The target is the vesicle-fusing ATPase from Arabidopsis.

Target sequence: MAGARSKADVTSPLRYDERLRILEAATEKMRKEGALDSNLNLGVIASRTVNYDRPELELLVRLAQGNALSTQLLRKRGDPTTEGLKLTIGDFTSAMVDVKPASENESSSSSP

Starting nanobody binder, numbered sequentially: EVQLVESGGGLVQAGGSLRLSCVASGITVKDDAMAWYRQPPGNERDWVATIVLGRIFYADSVKGRFTVSRDNAKNTLYLQMNSLEPEDTATYYCWDAFDNIWGQGTLVTVSS

Folding the sequences together gives this model.
Amino acid sequence: MAGARSKADVTSPLRYDERLRILEAATEKMRKEGALDSNLNLGVIASRTVNYDRPELELLVRLAQGNALSTQLLRKRGDPTTEGLKLTIGDFTSAMVDVKPASENESSSSSP
Amino acid sequence: EVQLVESGGGLVQAGGSLRLSCVASGITVKDDAMAWYRQPPGNERDWVATIVLGRIFYADSVKGRFTVSRDNAKNTLYLQMNSLEPEDTATYYCWDAFDNIWGQGTLVTVSS
């Protein structure tokens, strides 16, 4: 793998291994806290996120976390703790509905 | 890196209204899970309200009186407090669930 950027920065599609590393980094804190469902395979998420760039993948993880927390709040009613929170593939699938890959656009947007 | 700064607290008479602000940096309020908590003098911190992916949850004690909203252009979370009662007296904190970051708090005193 070439260094941090092998071709162009925001206009080139990330490779599978690059997307996987981004997903791993973005979920590292949750993994250490035991908050990833045992059936969650980030490799599967990476394979389903072709054409996502780094900001989109990071947003995807945060929205997936939000889906998981919202589900927990509905069941427990009350304090929004992360205790017992499990991030699932379903949370990611739902988040993909809300996050669109930049490849459908000219990549002229530089949204944070 | 992530910072939350609350403001808008002060002295208000019972029955009055007050709006608190939580200005965020290092995160995007729209895409995060955020909450308001309060700590009455000499007591533990109590949950007030949470916003996750546009969904808002309230503690029973504040339902119908408090409203959470946000201004995405200012990256700011609000707590509108109406029909205030002396038991609402507390230091109010803004919390970012995903990074586990608290603001400094803003004091609200409700006099009868």
């Amino acid at each position: 793998m070439a260094g941090a950027r092998s071709k162009a920065d925001v206009t080139s599609p990330l490779r599978y291994d690059e997307r996987l590393r981004i997903l791993e980094a973005a979920t590292e804190k949750m993994r250490k806290e035991g908050a990833l469902d045992s059936n969650l395979n980030l490799g599967v998420i990476a394979s389903r996120t072709v054409n996502y760039d780094r900001p989109e993948l990071e947003l995807l993880v945060r929205l997936a976390q939000g889906n998981a927390l919202s589900t927990q709040l509905l069941r427990k009613r009350g304090d929004p703790t992360t205790e017992g929170l499990k991030l699932t593939i379903g949370d990611f699938t739902s988040a993909m509905v809300d996050v669109k890959p930049a490849s459908e656009n000219e990549s002229s947007s530089s949204s944070p | 890196e992530v910072q939350l700064v609350e403001s808008g607290g002060g002295l208000v008479q019972a029955g009055g209204s007050l709006r608190l602000s939580c200005v965020a940096s290092g995160i995007t309020v729209k895409d995060d899970a955020m909450a308001w908590y309060r700590q009455p003098p000499g007591n533990e911190r109590d949950w007030v309200a949470t916003i996750v992916l546009g969904r808002i949850f309230y503690a029973d004690s504040v339902k119908g009186r408090f409203t959470v909203s946000r201004d995405n252009a200012k990256n700011t979370l609000y707590l509108q407090m109406n029909s205030l009662e002396p038991e609402d007296t507390a230091t109010y904190y803004c919390w970012d669930a995903f990074d586990n970051i608290w603001g400094q708090g803003t004091l609200v005193t409700v006099s009868s």

All structures and binding effects here are computed rather than measured, so experiments might show something different.

Is it a good idea to change the binder's valine 52 to isoleucine and phenylalanine 98 to tryptophan? Val52, in the CDR2 loop, rests on the target's helical Gly66, Leu69 and Ser70, while Phe98, in CDR3, meets its Arg62 and Gln65. Apparently not: predicted binding drops. The variant has no reliable placement, perhaps because one or both larger side chains crowd the helix.

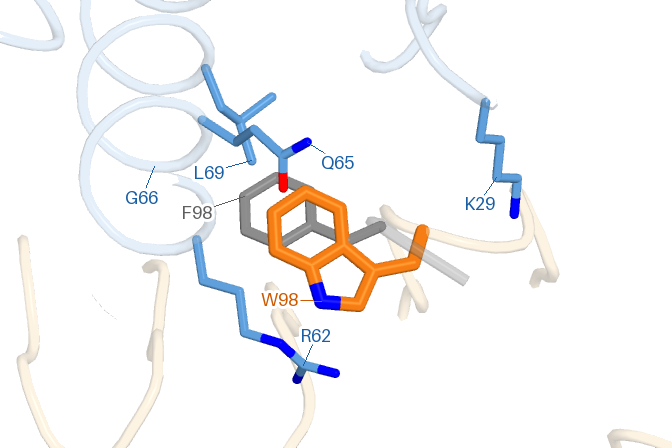
Phenylalanine 98 to tryptophan near target Arg62 and Gln65, with the old side chain gray, the new one orange and target residues blue. Throughout, dashed lines are the polar contacts of just the one model drawn; the text follows the consensus of the predictions, so the two can differ.

Is binding better or worse after changing aspartate 32 to tyrosine and phenylalanine 98 to threonine? Asp32, in CDR1, has no steady partner, while Phe98 lies against target Arg62 and Gln65. Worse, by prediction, with no dependable pose. Threonine may be too small to replace the ring, though the tyrosine could also contribute.

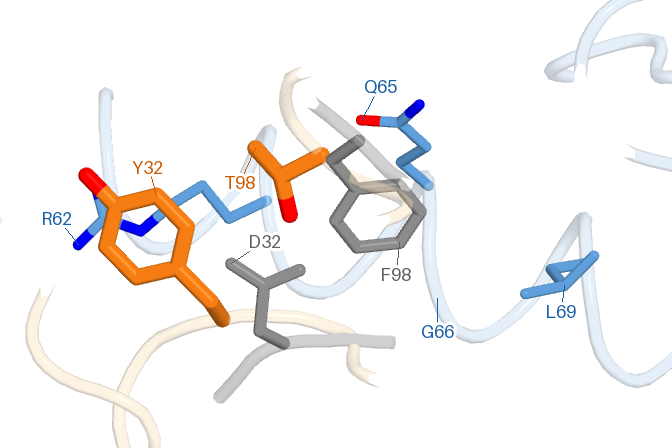
Phenylalanine 98 to threonine and aspartate 32 to tyrosine, near target Arg62 and Gln65.

Would changing aspartate 32 to asparagine and aspartate 99 to tryptophan strengthen binding? Asp32 lacks a lasting contact, and Asp99, in CDR3, only grazes target Lys29. Yes, predicted binding gets much stronger, and this variant becomes the parent sequence.

Asn32 hydrogen-bonds to target Arg62, while Trp99 still just brushes Lys29. Other contacts shift, and the binder's Ala97 gains a backbone hydrogen bond to target Gln65. Shedding two negative charges may help the loops settle, but neither replacement can claim the gain alone.

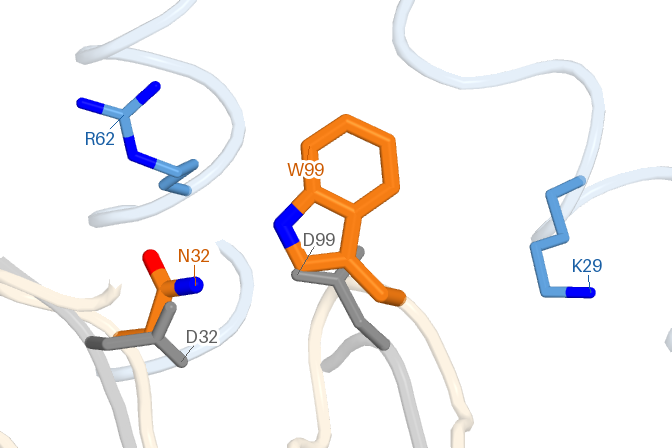
Aspartate 32 to asparagine and aspartate 99 to tryptophan, with target Lys29 and Arg62.

What does changing phenylalanine 98 to proline and asparagine 100 to aspartate do? Phe98 now touches target Val61, Arg62 and Gln65, with a backbone hydrogen bond to the last, and Asn100 hydrogen-bonds to target Glu33. It severely impairs modelled binding and leaves the pose uncertain. Proline lacks both the aromatic ring and a backbone NH, and aspartate may repel Glu33.

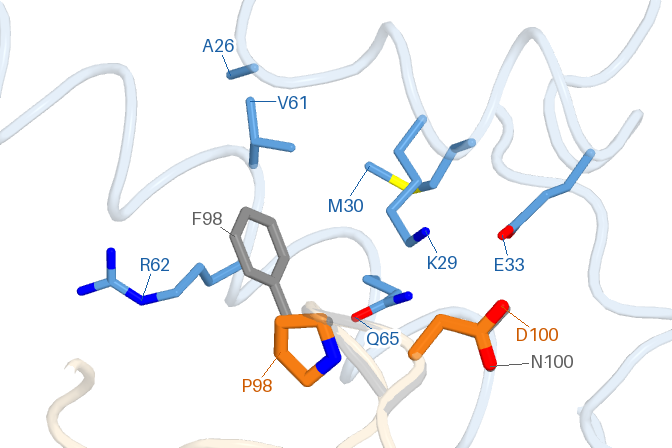
Phenylalanine 98 to proline and asparagine 100 to aspartate, overlaid on the parent's pose near target Glu33 and Gln65.

Is changing aspartate 31 to isoleucine and phenylalanine 57 to valine a good move? Asp31, in CDR1, touches target Leu59, and Phe57, in CDR2, covers target Leu73 and Leu74. No, predicted affinity falls sharply, and no clear pose emerges. Valine is hydrophobic but may be too short to span both leucines.

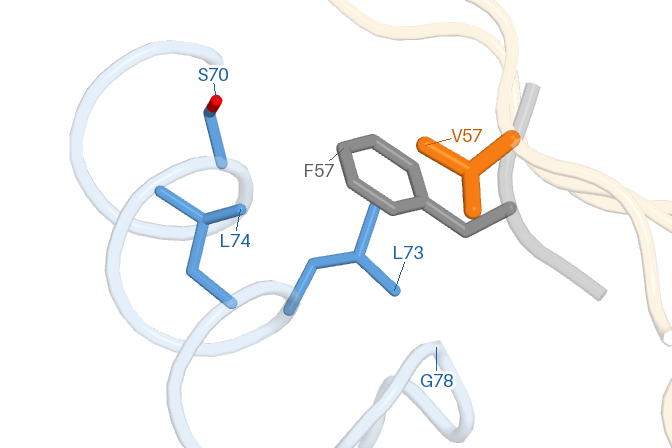
Phenylalanine 57 to valine, beside target Leu73 and Leu74.

Does binding improve or worsen on changing leucine 53 to glutamine and phenylalanine 98 to aspartate? Leu53, in CDR2, sits on target Leu63, Gly66 and Asn67, and Phe98 on target Val61, Arg62 and Gln65. It is predicted to worsen greatly, with no trustworthy pose. Both sites lose hydrophobic surface, and burying aspartate's charge is probably costly.

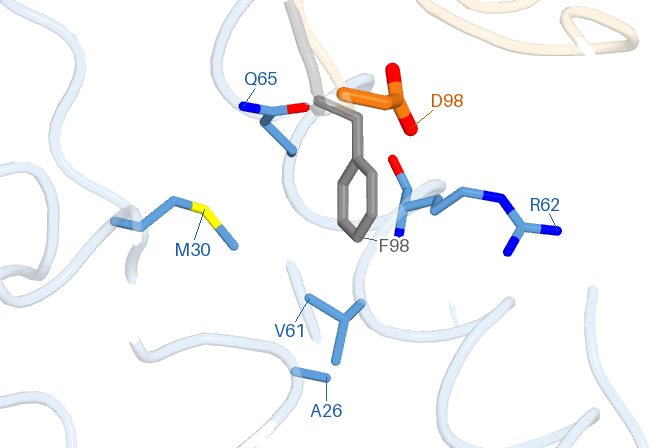
Phenylalanine 98 to aspartate, overlaid on the parent's pose near target Val61, Arg62 and Gln65.

Would the binder hold tighter after changing valine 52 to phenylalanine and arginine 55 to glycine? Val52 contacts target Gly66 and Ser70, and Arg55, also in CDR2, leans on target Leu74. No, its computed grip is far weaker.

Phe52 keeps only Gly66, and Gly55 has no stable partner. The binder's Asp31 and Leu53 also lose contacts, suggesting that the bulky ring or a looser loop unseats the binder.

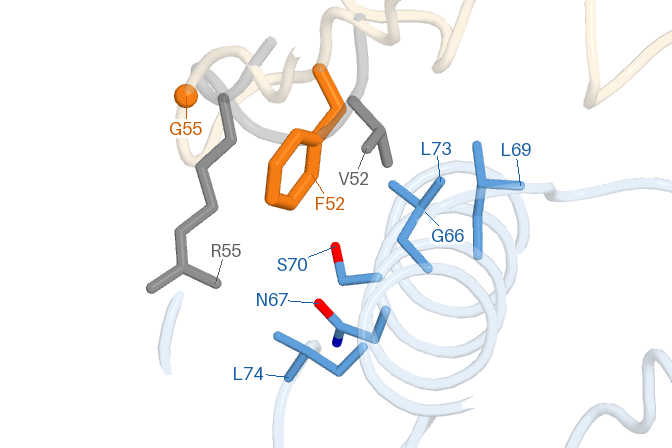
Valine 52 to phenylalanine and arginine 55 to glycine, near target Gly66, Ser70 and Leu74.

What happens on changing phenylalanine 98 to leucine and asparagine 100 to leucine? Phe98 nestles against target Val61, Arg62 and Gln65, while Asn100 bonds to target Glu33. Predicted binding suffers badly, and the pose is unresolved. Leucine cannot make asparagine's side-chain hydrogen bonds and may fill the ring's space poorly.

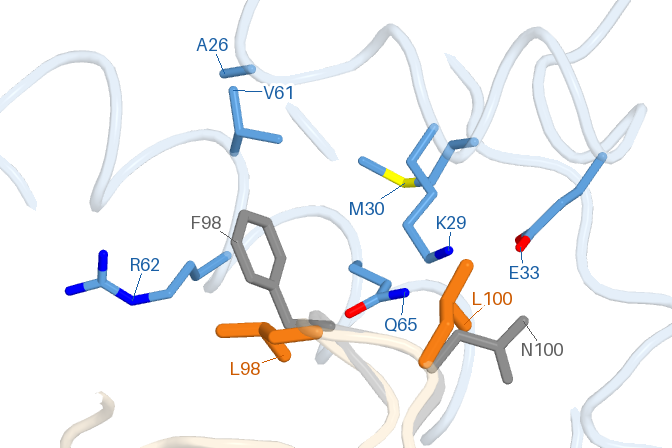
Phenylalanine 98 and asparagine 100 to leucine, overlaid on the parent's pose near target Glu33 and Arg62.

Does it pay to change asparagine 32 to tyrosine and phenylalanine 98 to methionine? Both touch target Arg62, Asn32 through a hydrogen bond. No, expected affinity drops steeply, without a convincing pose. Tyrosine may crowd the arginine, and flexible methionine may be a poor substitute for a flat ring.

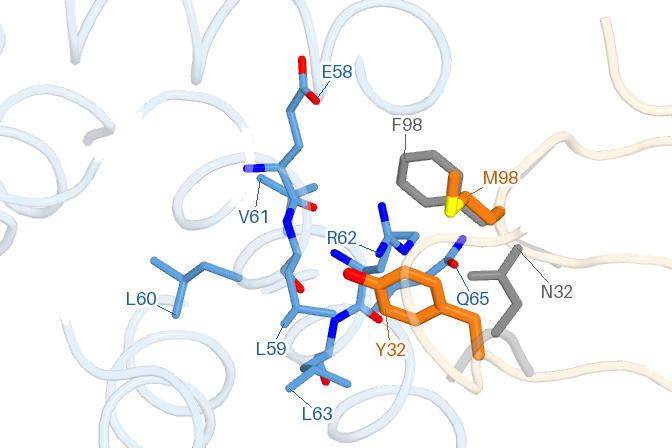
Phenylalanine 98 to methionine and asparagine 32 to tyrosine, overlaid on the parent's pose around target Arg62.

Is binding worse or better after changing asparagine 32 to alanine and phenylalanine 57 to tryptophan? Asn32 bonds to target Arg62, and Phe57 lies across target Leu73 and Leu74. Far worse in the prediction, with no secure placement. Alanine gives up the polar side chain, and tryptophan may be too wide for the leucine patch.

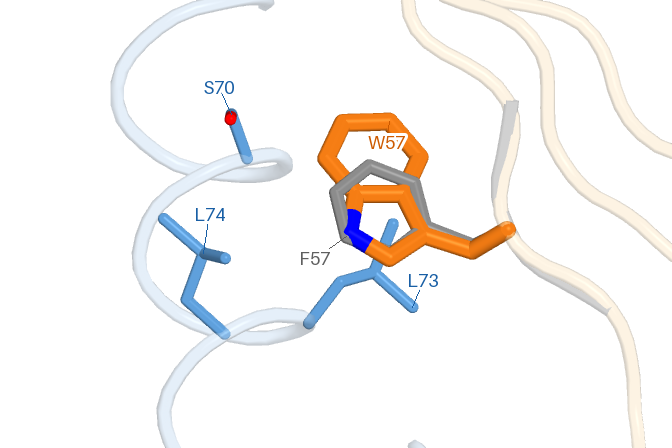
Phenylalanine 57 to tryptophan, overlaid on the parent's pose beside target Leu73 and Leu74.

Would changing alanine 33 to isoleucine and threonine 50 to valine tighten binding? Ala33, in CDR1, skims target Leu69, and Thr50, in CDR2, meets target Leu73. No, modelled binding weakens greatly.

Val50 keeps Leu73 and Ile33 reaches target Gly66, but the binder's Asp31, Val52 and Leu53 each lose a contact. Since valine and threonine are similar in size, the added bulk at 33 is a plausible, unproven cause.

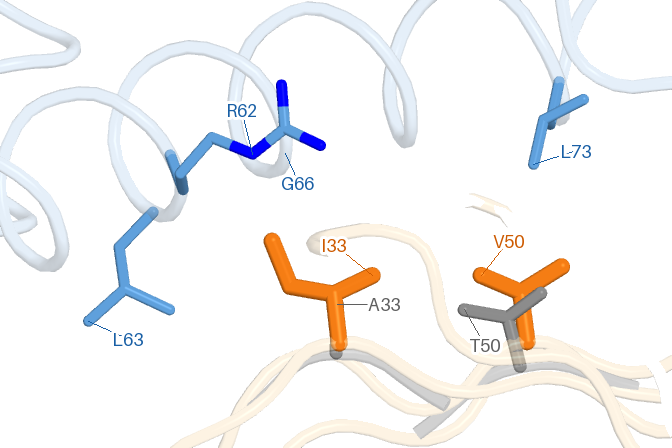
Threonine 50 to valine and alanine 33 to isoleucine near target Gly66 and Leu73, with the parent overlaid on the variant's pose.

How does changing aspartate 31 to glycine and phenylalanine 98 to alanine affect binding? Asp31 rests on target Leu59, and Phe98 on target Val61, Arg62 and Gln65. It strongly impairs predicted binding, leaving the placement in doubt. Both replacements strip away side-chain atoms that probably support the interface.

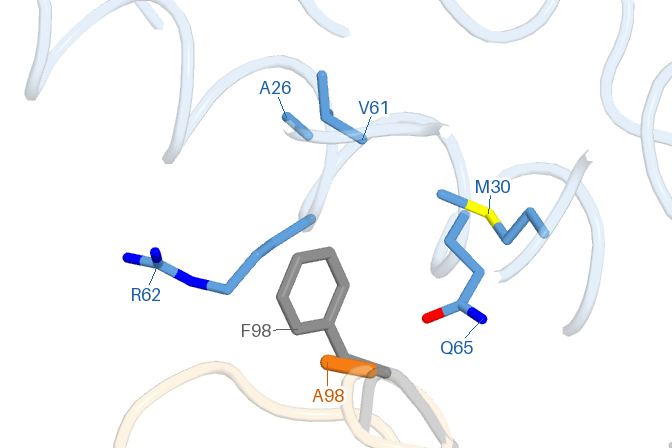
Phenylalanine 98 to alanine, overlaid on the parent's pose near target Val61, Arg62 and Gln65.

Is changing leucine 53 to arginine and alanine 97 to phenylalanine a good idea? Leu53 touches target Leu63, Gly66 and Asn67, while Ala97, in CDR3, bonds through its backbone to target Gln65. Yes, predicted affinity rises, making this the parent sequence.

Arg53 keeps leucine's contacts and adds a hydrogen bond to Asn67 and a salt bridge with the target's Asp98. Phe97 settles against target Gln65, Leu69 and Leu85. Together these gains seem to outweigh the loss of binder Trp95's contact with target Thr82 and binder Phe98's backbone bond to Gln65.

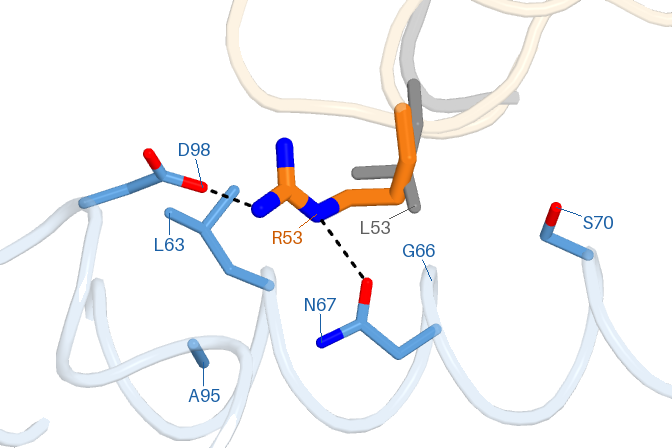
Leucine 53 to arginine, among target Leu63, Asn67 and Asp98.

Does binding get better or worse on changing asparagine 32 to aspartate and tryptophan 95 to tyrosine? Asn32 now only brushes target Arg62, and Trp95, in CDR3, has no consistent contact. Neither: computed binding is about the same, and the parent sequence stays.

Asp32 forms a salt bridge with Arg62, while Tyr95 remains unengaged. New hydrogen bonds appear elsewhere, but the binder's Arg53 and Phe97 lose some packing, so the changes may cancel.

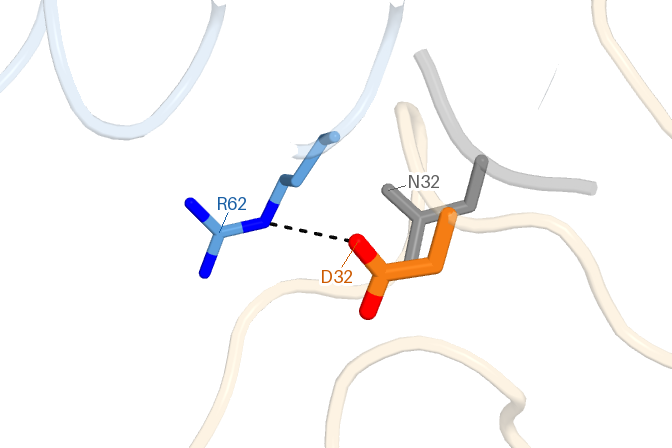
Asparagine 32 to aspartate, beside target Arg62.

Would binding strengthen on changing tryptophan 99 to aspartate and asparagine 100 to threonine? Trp99 now has no steady partner, and Asn100 scarcely reaches target Lys29. Yes, it is predicted to strengthen, and the variant becomes the parent sequence.

The restored Asp99 makes a salt bridge with target Arg62 and a backbone hydrogen bond to Lys29. Thr100 lies against that lysine and hydrogen-bonds to it too. An acid and a small hydroxyl side chain appear well suited to this positively charged patch.

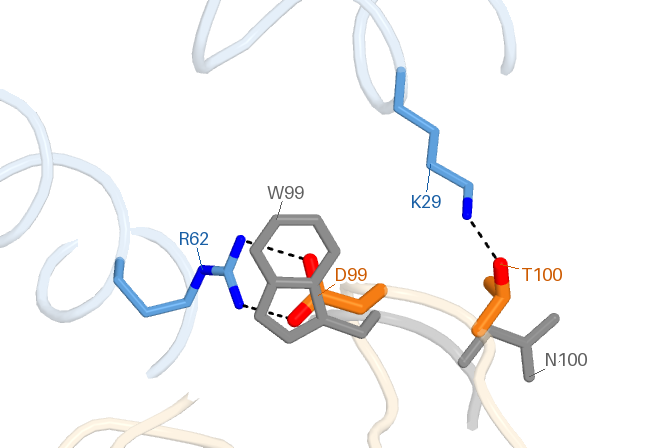
Tryptophan 99 to aspartate and asparagine 100 to threonine, with target Lys29 and Arg62.

What is the effect of changing arginine 53 to isoleucine and phenylalanine 98 to leucine? Arg53 has polar links to target Asn67, Asp98 and the Leu63 backbone, while Phe98 sits among target Met30, Arg62, Gln65, Leu69 and Leu85. Predicted binding is greatly impaired, with no reliable pose. Isoleucine cannot supply those polar links, and leucine may underfill the ring's site.

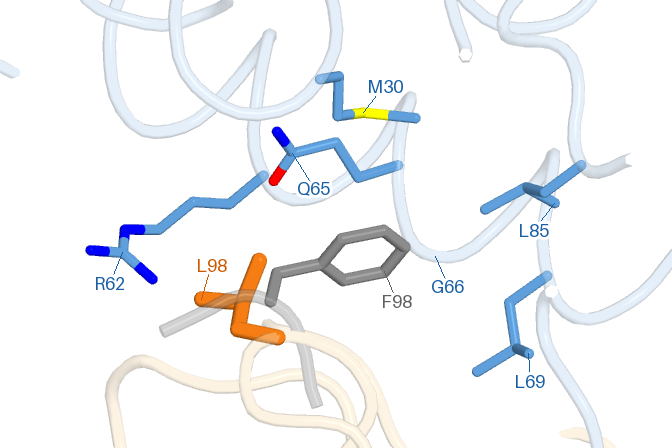
Phenylalanine 98 to leucine, among target Met30, Arg62, Leu69 and Leu85.

The best design carries Asn32, Arg53, Phe97 and Thr100, and is predicted to bind far better than the start.

Its sequence: EVQLVESGGGLVQAGGSLRLSCVASGITVKDNAMAWYRQPPGNERDWVATIVRGRIFYADSVKGRFTVSRDNAKNTLYLQMNSLEPEDTATYYCWDFFDTIWGQGTLVTVSS

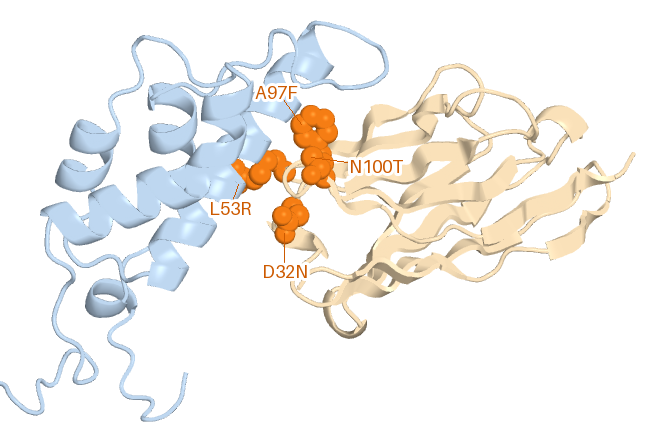
The final complex, with the target pale blue, the binder pale orange and side chains that differ from the start as orange spheres.

The predictions favor a binder that covers the target's hydrophobic patches with aromatic rings: Phe97 and Phe98 against target Leu69 and Leu85, and Phe57 across target Leu73 and Leu74. The framework's Tyr37 and Trp47 meet the target loop around Asp79.

Around these, they favor matched polar partners. That means a long, positive side chain at binder position 53 for target Asn67 and Asp98, asparagine or aspartate at 32 for target Arg62, and Asp99 with Thr100 for target Arg62 and Lys29.

They disfavor added bulk at binder positions 33 and 52, close to target Gly66, and every tested replacement of Phe57 or Phe98. Because replacements always come in pairs here, these preferences are inferred patterns rather than isolated effects.